Side-chain recognition between a nanobody and a YCII-related protein

The target is a bacterial YCII-related domain-containing protein, and the binder is a nanobody. All structures and binding effects described here are computed, not measured.

Target sequence: MYIVSLNYTAPLEKIDNLLEEHVQFLHAKYEAGIFIASGRKVPRTGGVIMARGCDLETLRAHLAEDPFHREQAATYEITEFSPTMTAAGFEALKD

Starting design: DVQLQASGGGSVQAGGSLRLSCVASQNGIEGLLMGWYRQVPGSQRERVALILGDLTVYAGSVEGRFTISRDNAKNSIYLQMNNLKPEDSAVYYCRAFFKRWYWGQGTQVTVSS

Here is the predicted structure of the unmutated complex.
């Protein structure tokens, strides 16, 4: 499983203008089974994406389709981990 | 398919207020990207406001005067429009993204000087 930490490198006005395309991109990857969940960082400095079902090179290709990537409006840091432990009710997250 | 039904348009004097409503046929709208757009004849639709979870985004021309909100129990979003100006006169549309984009019917807002 991958945790993608995305940090904005552009003003929030530019981020907001790309938001609709970014949400469309996220939903395409939900439908493809690559993205599991995503959300905004608190405070609003970027986002987090949970992904699985591909290797790192393939994940980077998917992330390159993000309008934030196309417009150089964010940077992406990827951490891979193996989810071996979960709370009750979250067993679907385990490897 | 999602159906969106917009209402609350009308005629007001400049400086007045209106509240638009948009009811979605789908339950569980709290996670959807939804918003309000407006169109004057001969122009493309322009974004007025968006809501996604706790995030709200406004066009610069309406910031401080308009407020978008969501009532999850009523499957509805609203646009509170205060201090209306003649430039705000347009057909207003609600929009939602659920696997693809859906548009509501327009509701006319007319602001007299």
């Amino acid at each position: 499983m991958y945790i993608v930490s995305l940090n904005y490198t552009a003003p929030l006005e530019k981020i907001d203008n790309l938001l609709e395309e970014h949400v469309q991109f996220l939903h395409a990857k939900y439908e493809a089974g690559i993205f599991i969940a995503s959300g905004r960082k608190v405070p609003r400095t970027g986002g987090v994406i949970m992904a699985r079902g591909c290797d790192l090179e393939t994940l980077r290709a998917h992330l390159a389709e993000d309008p934030f990537h196309r417009e150089q409006a964010a940077t992406y840091e990827i951490t891979e981990f193996s989810p071996t432990m979960t709370a009750a009710g979250f067993e679907a997250l385990k490897d | 398919d999602v159906q969106l039904q917009a209402s609350g348009g009308g005629s007001v004097q400049a400086g007045g207020s209106l509240r638009l409503s948009c009811v979605a046929s789908q339950n569980g709208i709290e996670g959807l990207l939804m918003g309000w757009y407006r169109q004057v004849p001969g122009s493309q639709r322009e974004r007025v406001a968006l809501i996604l979870g706790d995030l709200t985004v406004y066009a610069g021309s309406v910031e401080g005067r308009f407020t978008i909100s969501r009532d999850n129990a009523k499957n509805s979003i609203y646009l509170q429009m205060n201090n209306l100006k003649p430039e705000d006169s347009a057909v207003y549309y609600c929009r939602a993204f659920f696997k693809r984009w859906y548009w509501g019917q327009g509701t006319q807002v007319t602001v007299s000087s």

Residues are numbered sequentially along each chain, without an antibody numbering scheme. The nanobody lies across a helical stretch of the target, from D16 to H27. Its L33, L50 and W101 rest against target E20, while Y37 hydrogen-bonds to that glutamate and R47 and R95 form salt bridges with it. Binder F97 covers target Q24 and H27. In CDR2, V57 meets target D16, and L52 and L55 reach the target's strand residue R40, with L55 also touching loop residue R44. This design is the first baseline, and all replacements are in the binder.

1. With L33→N and L52→Y installed, the design is predicted to prove a far inferior binder. No reliable bound arrangement emerges. L33 in CDR1 normally lies against target E20 and V23, and a polar asparagine may suit that surface poorly, although the two replacements are not separated here.

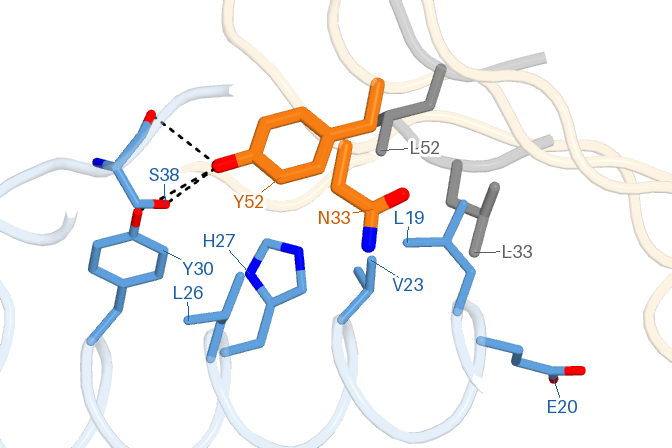
L33→N and L52→Y near target L19, E20, V23 and H27, with old side chains gray, new ones orange and target residues blue. Only one of the repeated predictions is pictured each time, with dashes for its possible hydrogen bonds; the text follows the consensus of the predictions, so the two can differ.

2. The model estimates that L52→Y, F97→V and W101→F boost binding, and all three enter the baseline. Y52 gains side-chain contact with target V23. In CDR3, V97 gives up target H27 for E20 and V23 while keeping Q24, and F101 trades a hydrogen bond to Q24 for packing along E20, E21 and Q24. A closer nonpolar fit plausibly outweighs the loss of binder R47's salt bridge. Since Y52 is tolerated here, N33 is the likelier problem in trial 1.

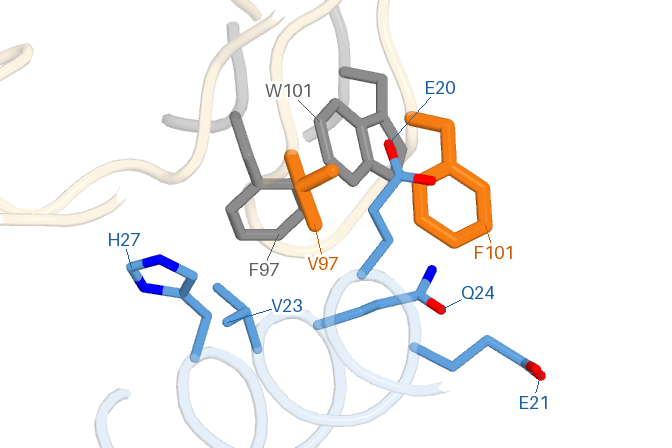
F97→V and W101→F beside target E20, E21, V23, Q24 and H27.

3. As a result of G31→N and L50→M, predicted affinity is gained, and both are carried forward. Position 31 in CDR1, which only grazed target H27, now makes a backbone hydrogen bond with it. The flexible methionine in CDR2 shifts from target E20 to D16 and L19. Either change could account for the gain.

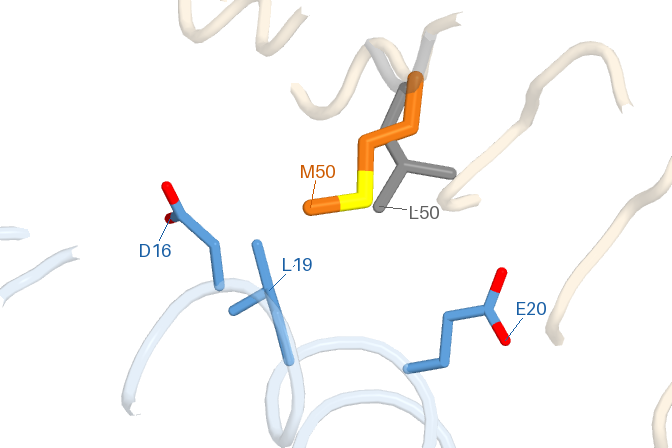
L50→M beside target D16, L19 and E20.

4. The variant with Y52→F, L55→F and F101→D is expected to bind far less tightly than the baseline. F52 keeps target V23 but lacks the backbone hydrogen bond that Y52 makes to R40 in the current baseline, while F55 adds contact with target L19. D101 hydrogen-bonds to target Q24 but abandons the ring's packing. Placing a carboxylate near target E20 and E21 is a plausible cost.

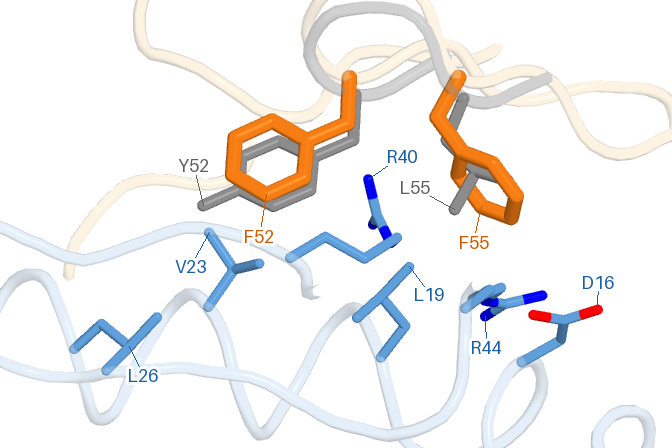
L55→F and Y52→F among target L19, V23, R40 and R44.

5. As for G28→N and F98→A, the design ends up binding better in the model, and both join the baseline. Position 28 in CDR1 has no stable contact before or after. A98 in CDR3 touches target H27 as the phenylalanine did, and binder K99 loses its contact there. The contacts do not explain the gain.

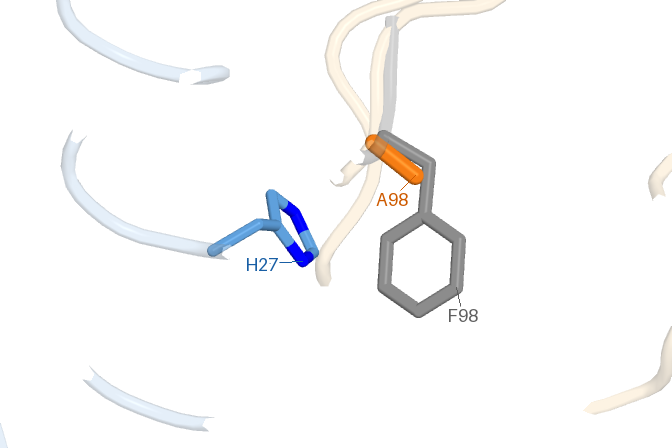
F98→A next to target H27.

6. The L33→P and R100→P variant, set against the baseline, is predicted to be a much weaker binder. The model cannot place it with confidence. L33 had covered target L19, E20 and V23, whereas R100 only brushed Q24. Proline removes a backbone NH and restricts the chain, so either loop may be distorted.

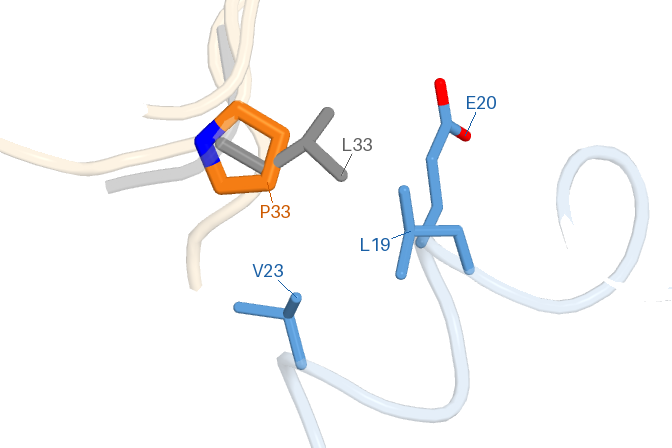
L33→P facing target L19, E20 and V23.

7. With Y52→L, V97→F and A98→V installed, the design is expected to prove far inferior. L52 keeps the backbone bond to target R40 but loses V23, F97 exchanges target E20 for H27, and V98 has no lasting contact. Binder N31 also loses its hydrogen bond and L33 leaves target L19, suggesting that added bulk in CDR3 may unseat its neighbors.

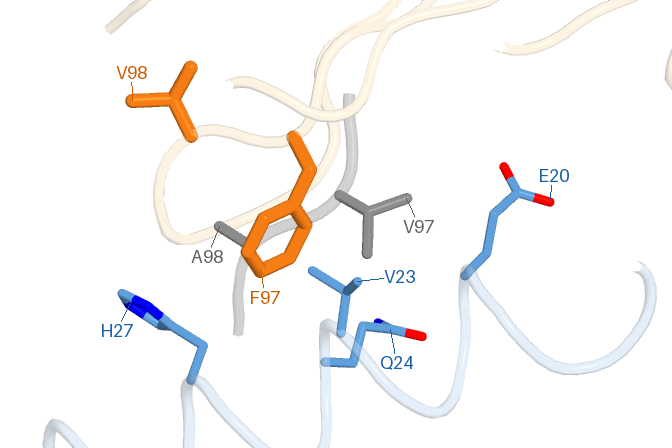
V97→F and A98→V near target E20, V23, Q24 and H27.

8. The model estimates that N31→Y, L33→V and L55→V diminish binding. Y31 preserves the backbone bond to target H27, and V55 still meets R40 and R44. The shorter V33, however, no longer reaches target L19. Binder Y52 picks up that residue but loses its bond to R40, and V97 loses target V23, which suggests a poorer overall fit.

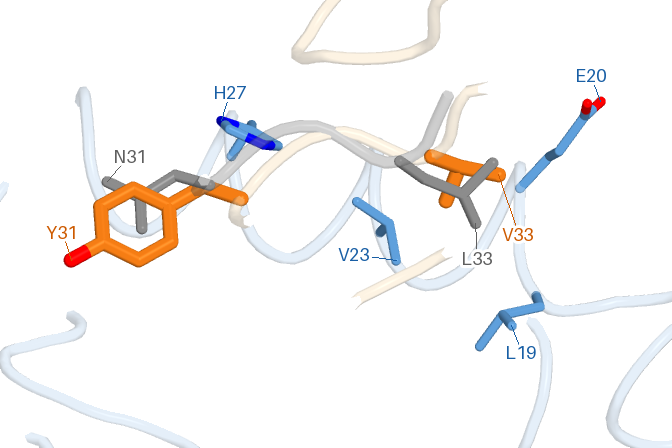
L33→V and N31→Y beside target L19, E20, V23 and H27.

9. As a result of L55→Y and A98→N, predicted affinity is lost. Y55 adds hydrogen bonds to target D16 and R44 and spreads onto L19, while N98 retains target H27. Binder Y52 loses its backbone bond to R40. The richer contacts do not explain the decline, though new hydrogen bonds must always repay the cost of displacing water.

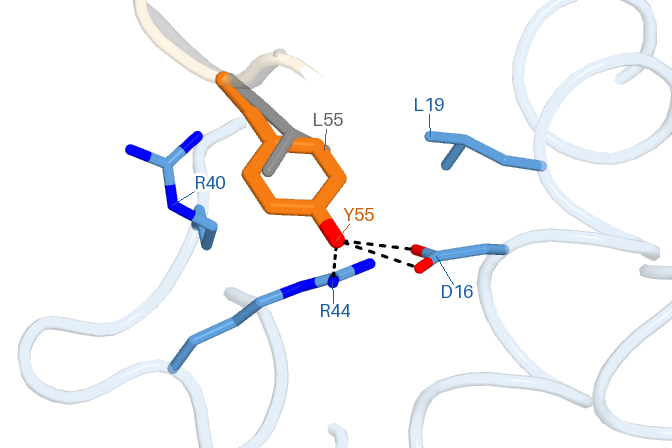
L55→Y among target D16, L19, R40 and R44.

10. The variant with D54→N and V57→S is expected to bind far less tightly than the baseline. In CDR2, the salt bridge from D54 to target R40 becomes a neutral hydrogen bond, and S57 replaces valine's packing against target D16 with a hydrogen bond. Both partners remain engaged, so the lost charge, the lost nonpolar cover or both probably matter.

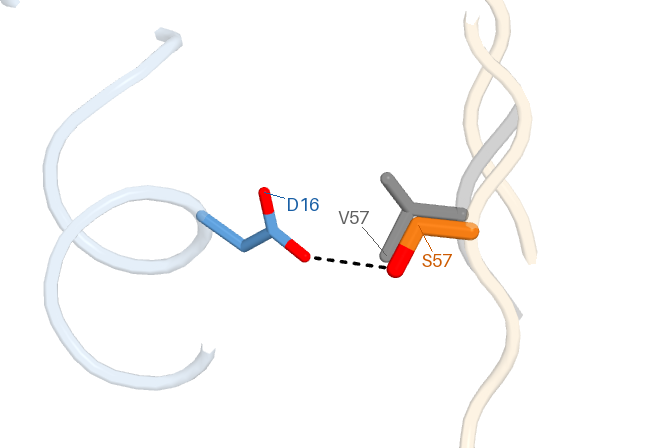
V57→S next to target D16.

11. As for L33→V and D54→Y, the design ends up binding worse in the model. V33 again falls short of target L19, and Y54 only skims R40, with no charge to pair with it. Binder Y52 and L55 lose their own contacts with that arginine, so this side of the interface appears to loosen.

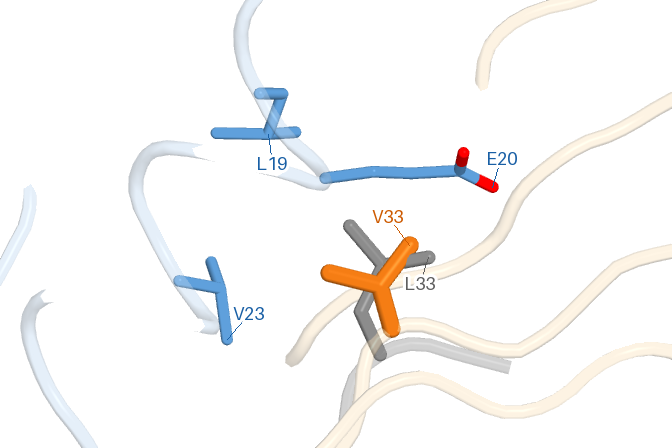
L33→V facing target L19, E20 and V23.

12. The N31→F and L33→D variant, set against the baseline, is predicted to be a much weaker binder. It yields no dependable complex. Since an aromatic residue at 31 kept its bond to target H27 in trial 8, suspicion falls on D33, which would put a negative charge against target L19, V23 and the acidic E20.

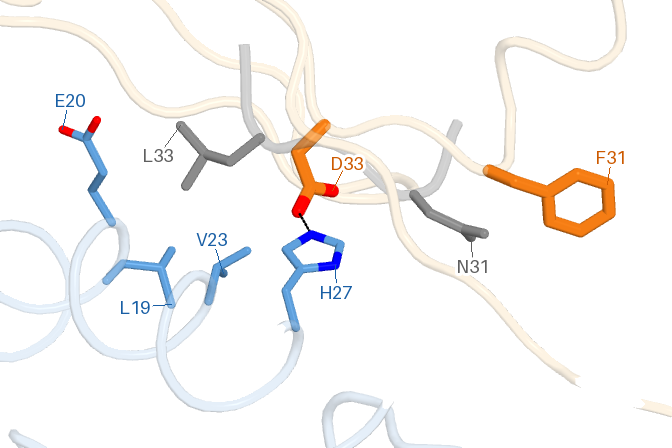
L33→D and N31→F near target L19, E20, V23 and H27.

13. With D54→G and V57→E installed, the design is expected to prove an inferior binder. Glycine cannot maintain the salt bridge to target R40. E57 still touches target D16 but brings a like charge close to it, and binder R47 loses its hydrogen bond to target N17. Both replacements look electrostatically unfavorable.

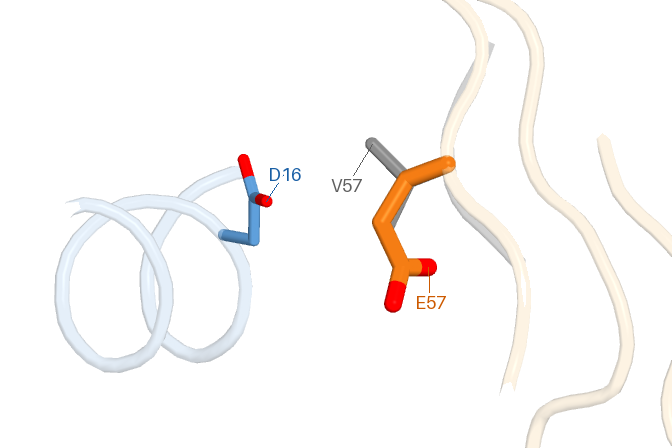
V57→E next to target D16.

14. The model estimates that L32→V, V57→T and V97→G greatly diminish binding. V32 in CDR1 loses a faint contact with target H27, while T57 keeps its packing against target D16 and adds a hydrogen bond. G97 surrenders valine's contacts with target E20, V23 and Q24, and binder N31 loses its bond to H27. The gap at 97 is the most evident liability.

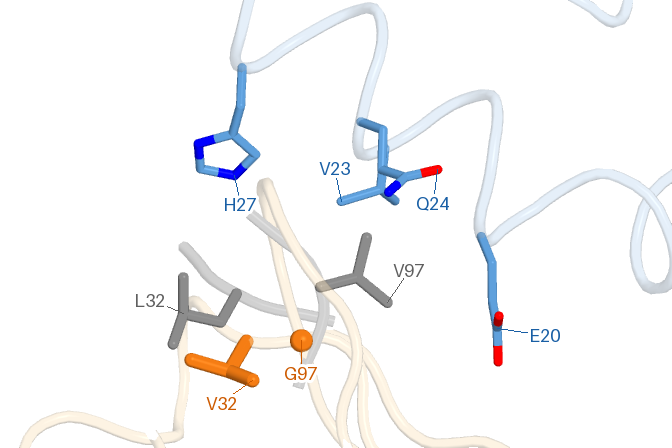
V97→G and L32→V near target E20, V23, Q24 and H27.

15. As a result of L32→W and M50→L, predicted affinity is neither clearly gained nor lost, and the baseline stands. W32, like leucine, hardly meets target H27. L50 leaves target D16 and L19 and only grazes E20. Unless the effects cancel, both positions have some latitude, which hints that N31 mattered more in trial 3.

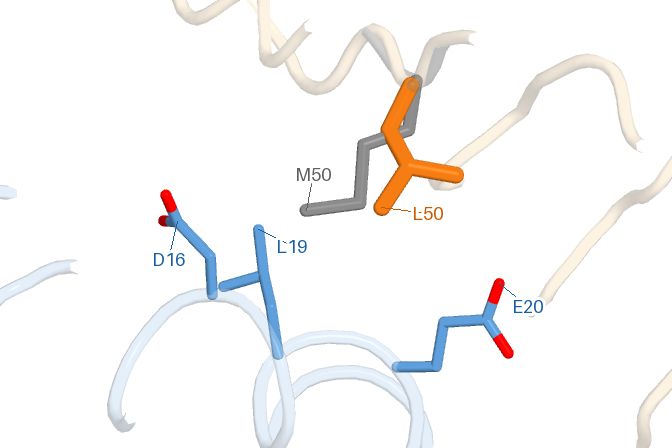
M50→L beside target D16, L19 and E20.

16. The variant with L33→V and D54→M is expected to bind far less tightly than the baseline. V33 misses target L19, and neutral M54 makes only glancing contact with R40. Binder F101 also loses target E21. The design differs from trial 11 only at 54, where methionine seems to fare worse than tyrosine, for reasons the contacts leave unclear.

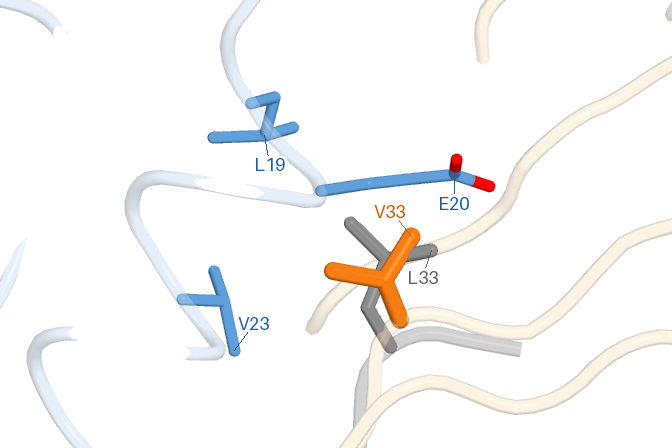
L33→V against target L19, E20 and V23.

17. As for L32→P and V97→F, the design ends up binding much worse in the model. P32 has no persistent contact, and F97 again moves from target E20 to H27. As in trial 7, binder N31 loses its hydrogen bond, L33 leaves target L19 and M50 leaves D16. The repetition implicates the large ring, although proline may contribute.

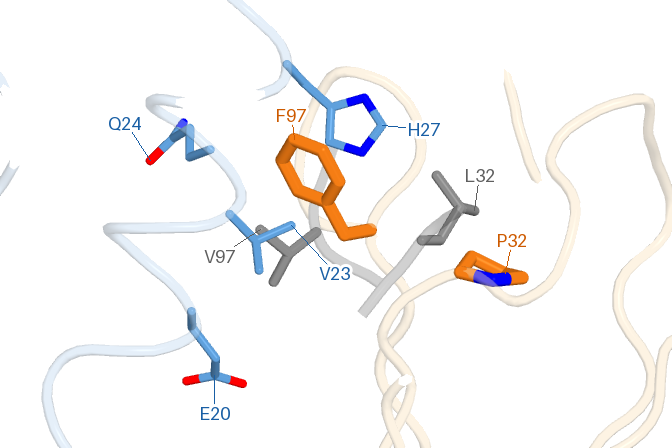
V97→F and L32→P near target E20, V23, Q24 and H27.

The best design is that of trial 5, carrying G28→N, G31→N, L50→M, L52→Y, F97→V, F98→A and W101→F. It is predicted to bind far better than the start, with a confidently modelled interface.

Final design: DVQLQASGGGSVQAGGSLRLSCVASQNNIENLLMGWYRQVPGSQRERVAMIYGDLTVYAGSVEGRFTISRDNAKNSIYLQMNNLKPEDSAVYYCRAVAKRFYWGQGTQVTVSS

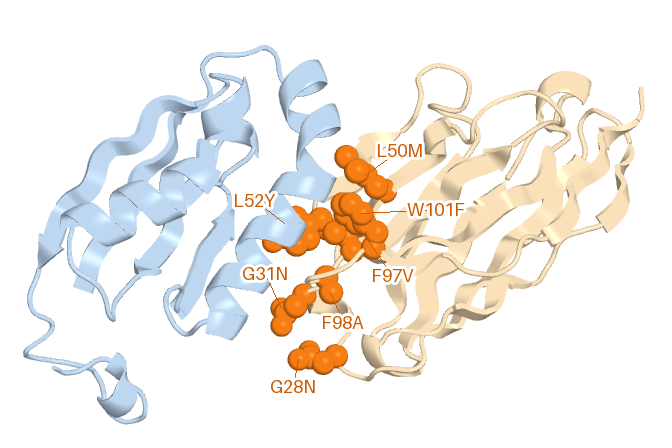
The final complex, with the target pale blue, the binder pale orange and side chains that differ from the start as orange spheres.

The predictions favor well-sized nonpolar side chains along the target helix, though replacements were always made in combination and individual roles are inferred. Binder L33 spans target L19, E20 and V23, Y52 covers V23, V97 fits against E20, V23 and Q24, and F101 lies along E20, E21 and Q24. V57 shields target D16, L55 meets R40 and R44, and a small A98 suffices beside H27. Position 50 appears to accept methionine or leucine.

Around these, the favored design pairs opposite charges: binder D54 with target R40, R95 with E20, and K99 with E31. Its backbone at 31, 52 and 99 hydrogen-bonds to target H27, R40 and Q24, respectively, while framework Y37 and R47 bond to target E20 and N17.

The predictions argue against shortening L33 or making it polar, removing the charge at 54, placing glycine or phenylalanine at 97, and introducing proline at the loop positions tried. They also disfavor acidic residues at 33, 57 and 101, which face the target's own carboxylates. An added hydrogen bond is no assurance of better predicted binding, especially when it displaces good packing or a salt bridge.